# Designing a nanobody against an H-type lectin domain

The target is an H-type lectin domain-containing protein from a Pseudomonadota bacterium.

Target sequence: MTRVRASATTTALAASLVVKADRGTLYGLTGYNNRSSSQFIQIHDASSLPADAAVPTIVFQVPATSPFSLDYNEGREFQVGIVVSNSSTAATKTIGSADCWFDVQYI

Starting nanobody, numbered sequentially along the chain: QVQLVESGGGLVQVGGSLRLSCVVSGSSLSFLTMGWYRQAPGKRREMVADIITFGKAFYAGSVKGRFTISRDNAKKTSYLQMNNVKPEDTGVYYCRLISAGDYWGQGTQVTVSS

This is the structural model for those sequences.
Amino acid sequence: MTRVRASATTTALAASLVVKADRGTLYGLTGYNNRSSSQFIQIHDASSLPADAAVPTIVFQVPATSPFSLDYNEGREFQVGIVVSNSSTAATKTIGSADCWFDVQYI
Amino acid sequence: QVQLVESGGGLVQVGGSLRLSCVVSGSSLSFLTMGWYRQAPGKRREMVADIITFGKAFYAGSVKGRFTISRDNAKKTSYLQMNNVKPEDTGVYYCRLISAGDYWGQGTQVTVSS
Repeated sequence: MTRVRASATTTALAASLVVKADRGTLYGLTGYNNRSSSQFIQIHDASSLPADAAVPTIVFQVPATSPFSLDYNEGREFQVGIVVSNSSTAATKTIGSADCWFDVQYI
Repeated sequence: QVQLVESGGGLVQVGGSLRLSCVVSGSSLSFLTMGWYRQAPGKRREMVADIITFGKAFYAGSVKGRFTISRDNAKKTSYLQMNNVKPEDTGVYYCRLISAGDYWGQGTQVTVSS
């Protein structure tokens, strides 16, 4: 049976989303940065939101009050789990306010 | 305008080695996430490896232990060291930069021959 992609989505503005608490494959992330300044979006290979100072697997920057999207059509494997978060810093997690929307397609 | 230019592709014998380079030019960008992808003729493009600012790397299972991704942030360059190459490594290799945008290079051909 062909594996079917699932979606995990925020129901309120958030600083993070635990997409999958076990190993999985990321296919896409869309969202919105509702903050009035730019910030970073990070994806962590973890089964729950890691503590600040954790080093992300993927990081990118989003302008203020802007949508964002990241496409991994071929799939990007995560070995522990998939967690997305905002961050005020790029290299490590410094969690911000609950000011983002996240919508993630995964298996 | 941001440009990614791959180089170092070519013909390599089975079991040999090749080093690919990807230089980012254009406006000043923070190098956040860089990656290498490949596409064989008639196949879908696949992820090979990626690496973030501090050198944390991830590899596709088919290349783990044989390929090494690295980066030189001062030169705005990512490298893919390909060792013990196999015929199935033949394809066009693309670099990717994920920063404040999502950017792709034009690709460089790697051909593995016996």

All structures and outcomes here are computed predictions, not measurements, and real binding may differ.

## The CDR loops

Q: In round 1, what does S28I/F58Y/G101R/D102S do to the starting binder?

A: The modelled interface improves greatly, and this design becomes the current lead. In CDR2, Y58 rests against target R76 as phenylalanine did. CDR3 residues R101 and S102 only graze target S69 and L70, while I28 finds no lasting partner. Unchanged L29 gains contact with target Q61, V62 and P63, which suggests that CDR1 settles differently, but no single replacement can be credited.

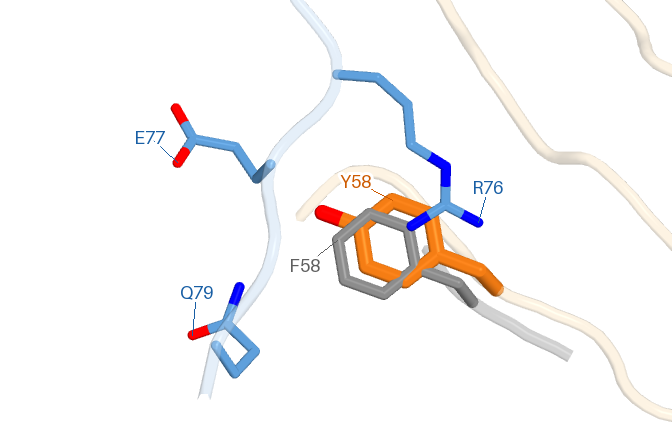
F58Y beside target R76, E77 and Q79, with the old side chain gray, the new one orange and target residues blue. Only one of the repeated predictions is pictured each time, with dashes for its possible hydrogen bonds; the discussion ignores those that don't recur across predictions.

Q: How does I52R/F54W/I98G/R101Y fare in round 2?

A: The predicted effect is strongly negative, and the binder cannot be placed reliably. In the current lead, I52 lies against target V59 and I98 against target F60 and L70. Putting a charge on one nonpolar patch and removing a side chain from the other could both be costly.

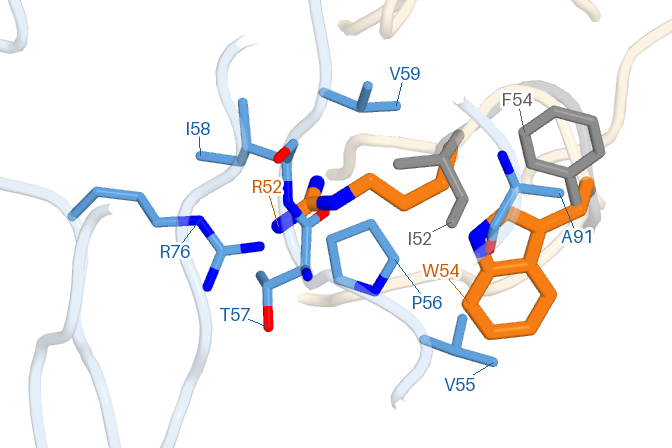
I52R/F54W laid onto the earlier design's pose, near target I58, V59 and A91.

Q: What follows from F54Y/R96I in round 3?

A: Predicted affinity decreases sharply. Y54 keeps phenylalanine's contacts with target A90 and A91, but isoleucine cannot supply the hydrogen bond from CDR3 residue R96 to the backbone of target D71. That loss is the likelier cause, though it is not tested alone.

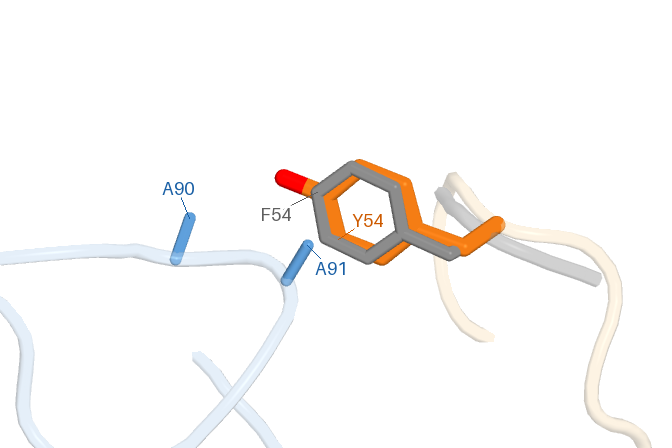
F54Y beside target A90 and A91.

## CDR1 and CDR2 along the target strand

Q: Round 4 tries I52F in CDR2. What happens?

A: The modelled interface deteriorates markedly. Where isoleucine touches target V59, the ring also reaches target P56 and A91. However, binder F54 loses target A90, and framework Y37 loses target E74. The extra bulk may displace the binder, so a side chain that touches more need not fit better.

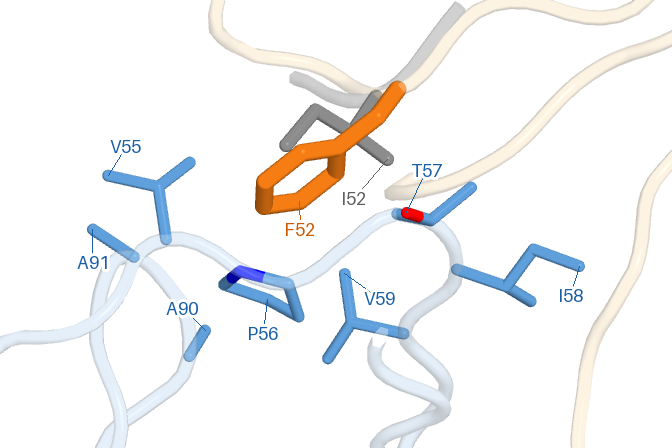
I52F among target P56, V59, A90 and A91.

Q: What does L29H in CDR1 do in round 5?

A: It is predicted to destabilize the complex. Leucine spans target Q61, V62 and P63, whereas histidine retains only P63. A flat, polar ring probably fits this stretch less well, even though binder S30 gains a hydrogen bond to the backbone of target Q61.

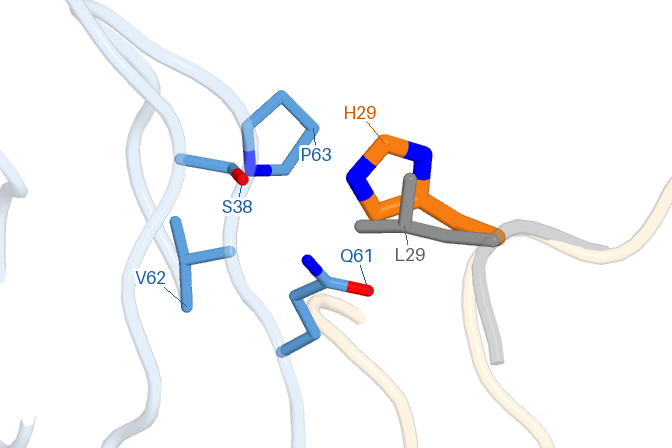
L29H beside target Q61, V62 and P63.

Q: How does CDR2 respond to F54T in round 6?

A: Predicted affinity increases, and F54T joins the current lead. Threonine keeps contact with target A91 and gives up target A90. Meanwhile, framework R44 takes over from Y37 against target E74 and forms a salt bridge with it. The smaller side chain may allow a shift that brings these opposite charges together.

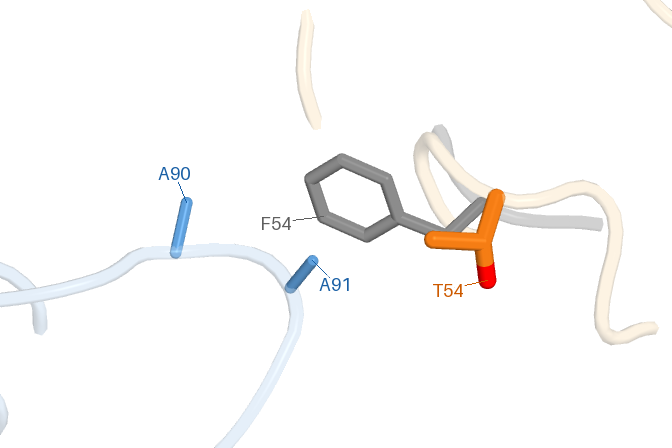
F54T next to target A90 and A91.

Q: What comes of L29F/L32F, both in CDR1, in round 7?

A: The pair has a large negative predicted effect. F29 loses leucine's contact with target V62, and F32 trades target F60 for Q61. The hydrogen bond from S30 to target Q61 disappears, and binder R45 replaces R44 in the salt bridge. The rings may be too bulky here, though their effects cannot be separated.

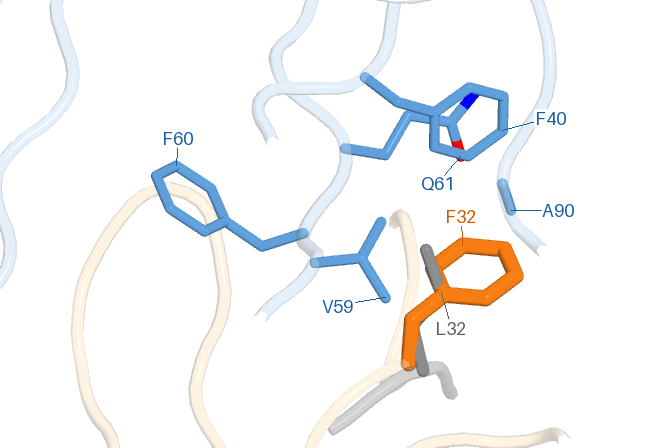
L32F among target F40, V59, F60, Q61 and A90.

## CDR3 and the hydrophobic center

Q: Round 8 introduces I52N/R96N/S99F/S102I. What is the result?

A: Predicted affinity falls steeply. N52 exchanges nonpolar contact with target I58 and V59 for a hydrogen bond to the backbone of target P56. N96 loses the bond to target D71, and L29 lifts away. F99 now reaches target Q61 and P63, and I102 reaches target L70 and Y72, but these gains apparently cannot offset the losses.

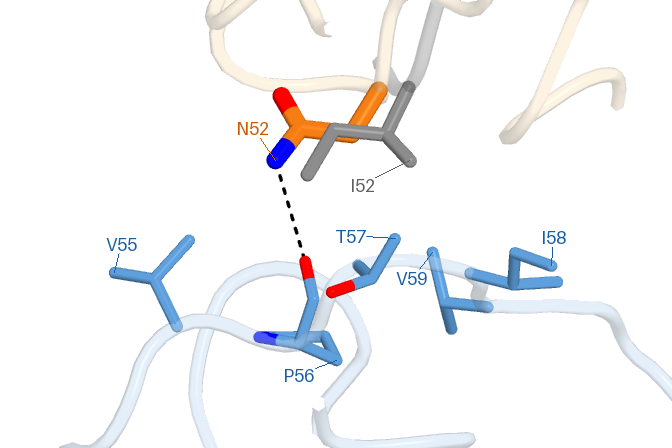
I52N beside target P56, I58 and V59.

Q: What does L32F/I98A do in round 9?

A: It is predicted to destabilize the complex severely. In the current lead, both L32 and I98 press against target F60. F32 loses that contact, and the short A98 only brushes target F60 and L70. Less complete burial of this hydrophobic patch is a plausible cause, alongside lost polar contacts such as the R44 salt bridge.

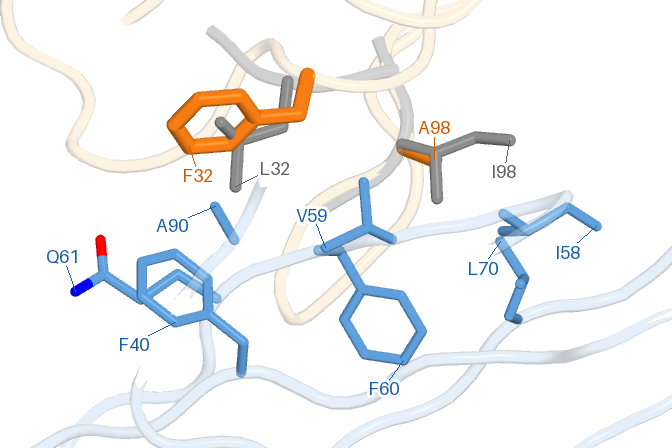
L32F/I98A around target F40, V59, F60 and L70.

## Around target A90 and A91

Q: How does T54Y/R101S fare in round 10?

A: The modelled interface deteriorates substantially. Y54 adds contact with target A90 and a hydrogen bond to the backbone of target A91, while S101 skims target S69 as arginine did. Binder K56 loses its hydrogen bond to target V55, but Y58 gains one to target E77. These contacts do not explain so large a decline.

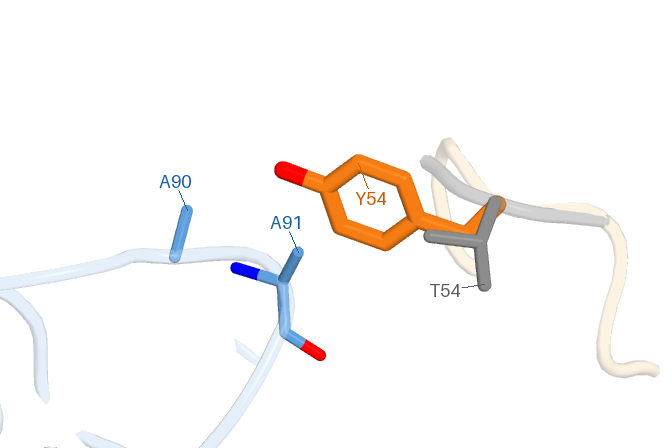
T54Y beside target A90 and A91.

Q: What is the effect of F31I/T53F in round 11?

A: The predicted effect is positive, and both replacements enter the current lead. T53 has no lasting partner, whereas F53 covers target V59, A90 and A91, a nonpolar surface suited to a hydrophobic ring. Position 31 makes no stable contact before or after. F53 is therefore the likelier contributor, although I31 could act indirectly through the shape of CDR1.

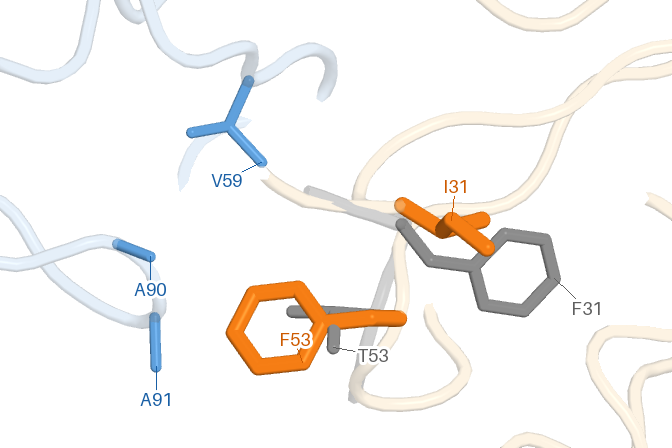
F31I/T53F with target V59, A90 and A91.

Q: Round 12 brings L32Y/T33Y/K56R/Y58R. What happens?

A: Predicted affinity decreases greatly, and no dependable binding arrangement emerges. In the current lead, L32 sits among target F40, V59, F60 and A90, and T33 hydrogen-bonds to the backbone of target V59. Tyrosines could crowd this region, while R58 would put a positive charge beside target R76. Without a reliable structure, both explanations are tentative.

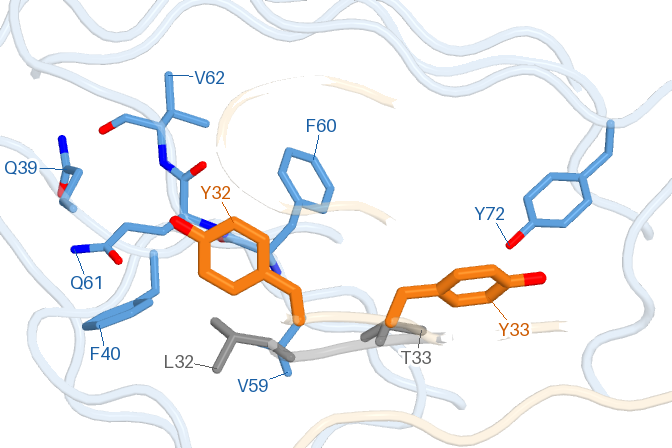
L32Y/T33Y laid onto the earlier design's pose, near target F40, V59, F60 and Q61.

## The rim and center of the interface

Q: What does L29M/Y58W/R101K/S102V do in round 13?

A: The set is predicted to destabilize the complex strongly. W58 leaves tyrosine's partners, target R76 and E77, for target P56 and T57, and binder K56 loses its hydrogen bond. M29 extends to target S38 and P63, while K101 and V102 stay marginal. The relocated ring is a possible cause, but it is not isolated.

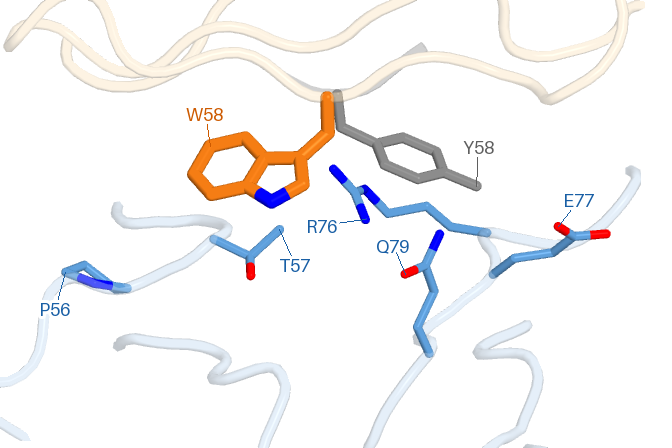
Y58W with target P56, T57, R76 and E77.

Q: How does F53L/R101T compare in round 14?

A: Predicted affinity is essentially unchanged, and the current lead stays. L53 keeps target A90 and A91 but loses target V59, and T101 grazes target S69 just as arginine does. Unless the two effects cancel, position 53 seems not to require an aromatic ring.

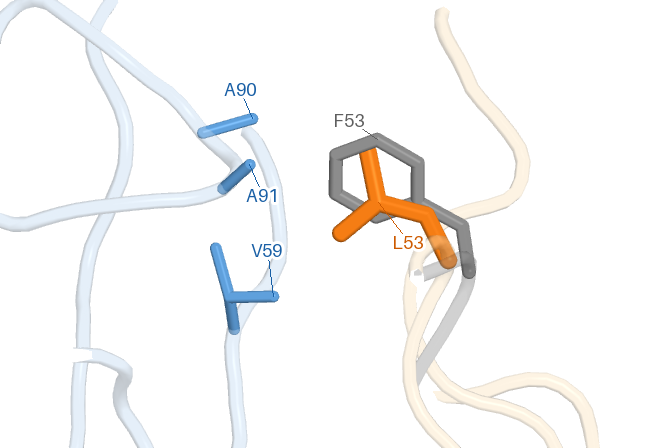
F53L beside target V59, A90 and A91.

Q: What follows from L32M in round 15?

A: The modelled interface deteriorates sharply. Methionine holds none of leucine's contacts with target F40, V59, F60 and A90, and binder S30 and R44 also lose packing. Both side chains are hydrophobic, so leucine's compact, branched shape probably matters. This also fits the declines in the rounds that put a ring here.

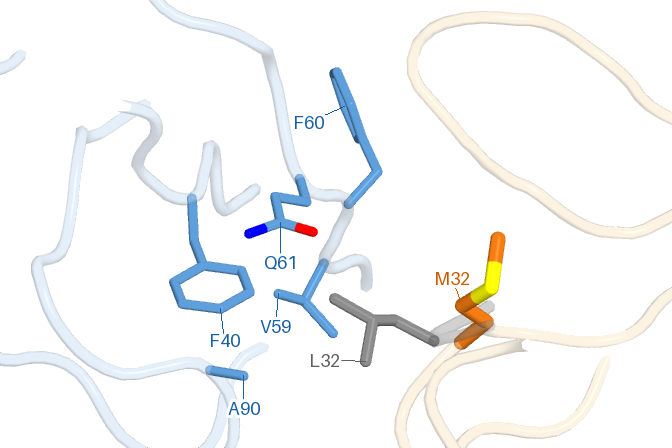
L32M with target F40, V59, F60 and A90.

Q: What does L29N do in round 16?

A: The predicted effect is negative. Leucine lies against target Q61, but asparagine scarcely reaches it, and neighboring S30 loses its packing there too. Together with L29H, this suggests that polar side chains suit the position less well than leucine.

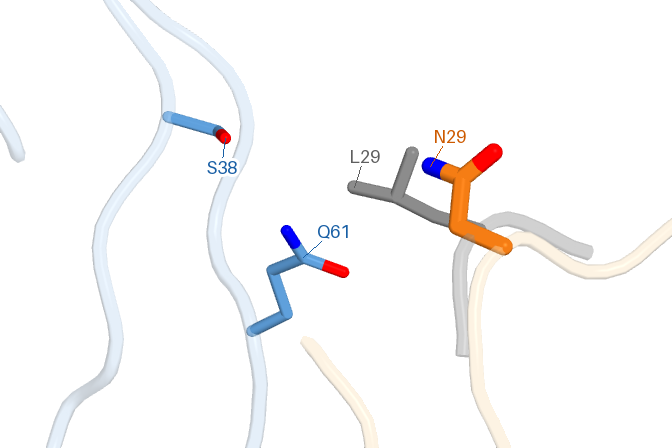
L29N beside target S38 and Q61.

## The whole interface

The best design comes from round 11. It carries S28I/F31I/T53F/F54T/F58Y/G101R/D102S, and its confidently modelled interface is greatly improved over the start.

Final sequence: QVQLVESGGGLVQVGGSLRLSCVVSGSILSILTMGWYRQAPGKRREMVADIIFTGKAYYAGSVKGRFTISRDNAKKTSYLQMNNVKPEDTGVYYCRLISARSYWGQGTQVTVSS

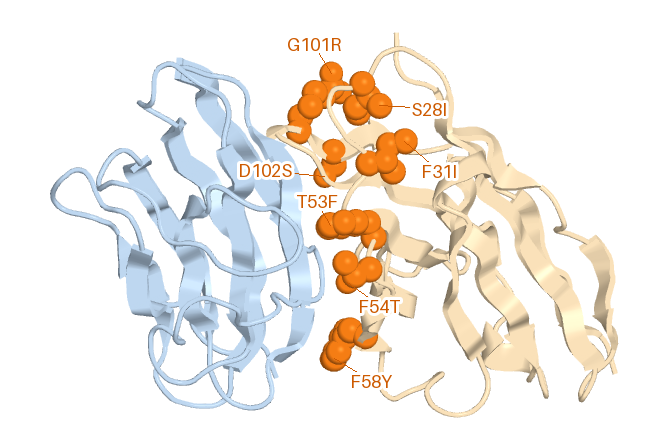
The final complex, with the target pale blue, the binder pale orange and side chains that differ from the start as orange spheres.

Against this target, the predictions favor a closely fitted hydrophobic center. Binder L32 covers target F40, V59, F60 and A90, I52 covers target I58 and V59, and I98 covers target F60 and L70. Branched aliphatic side chains are preferred at all three, with the most direct evidence at 32 and 52. Nearby, the predictions favor leucine at 29, phenylalanine or leucine at 53, and a small residue such as threonine at 54.

Polar contacts surround this center. Binder R44 and D50 form salt bridges with target E74 and R76, respectively, and Y58 rests against target R76 and E77. Binder T33, K56, R96 and A100 hydrogen-bond to the target backbone at V59, V55, D71 and S69, in that order.

The predictions argue against methionine at binder position 32, phenylalanine at 52 and polar residues at 29. Less directly, combined replacements warn against placing rings at 32, making 52 polar, shrinking I98, or giving up R96 or Y58. They favor covering additional nonpolar target surface while leaving the central fit undisturbed.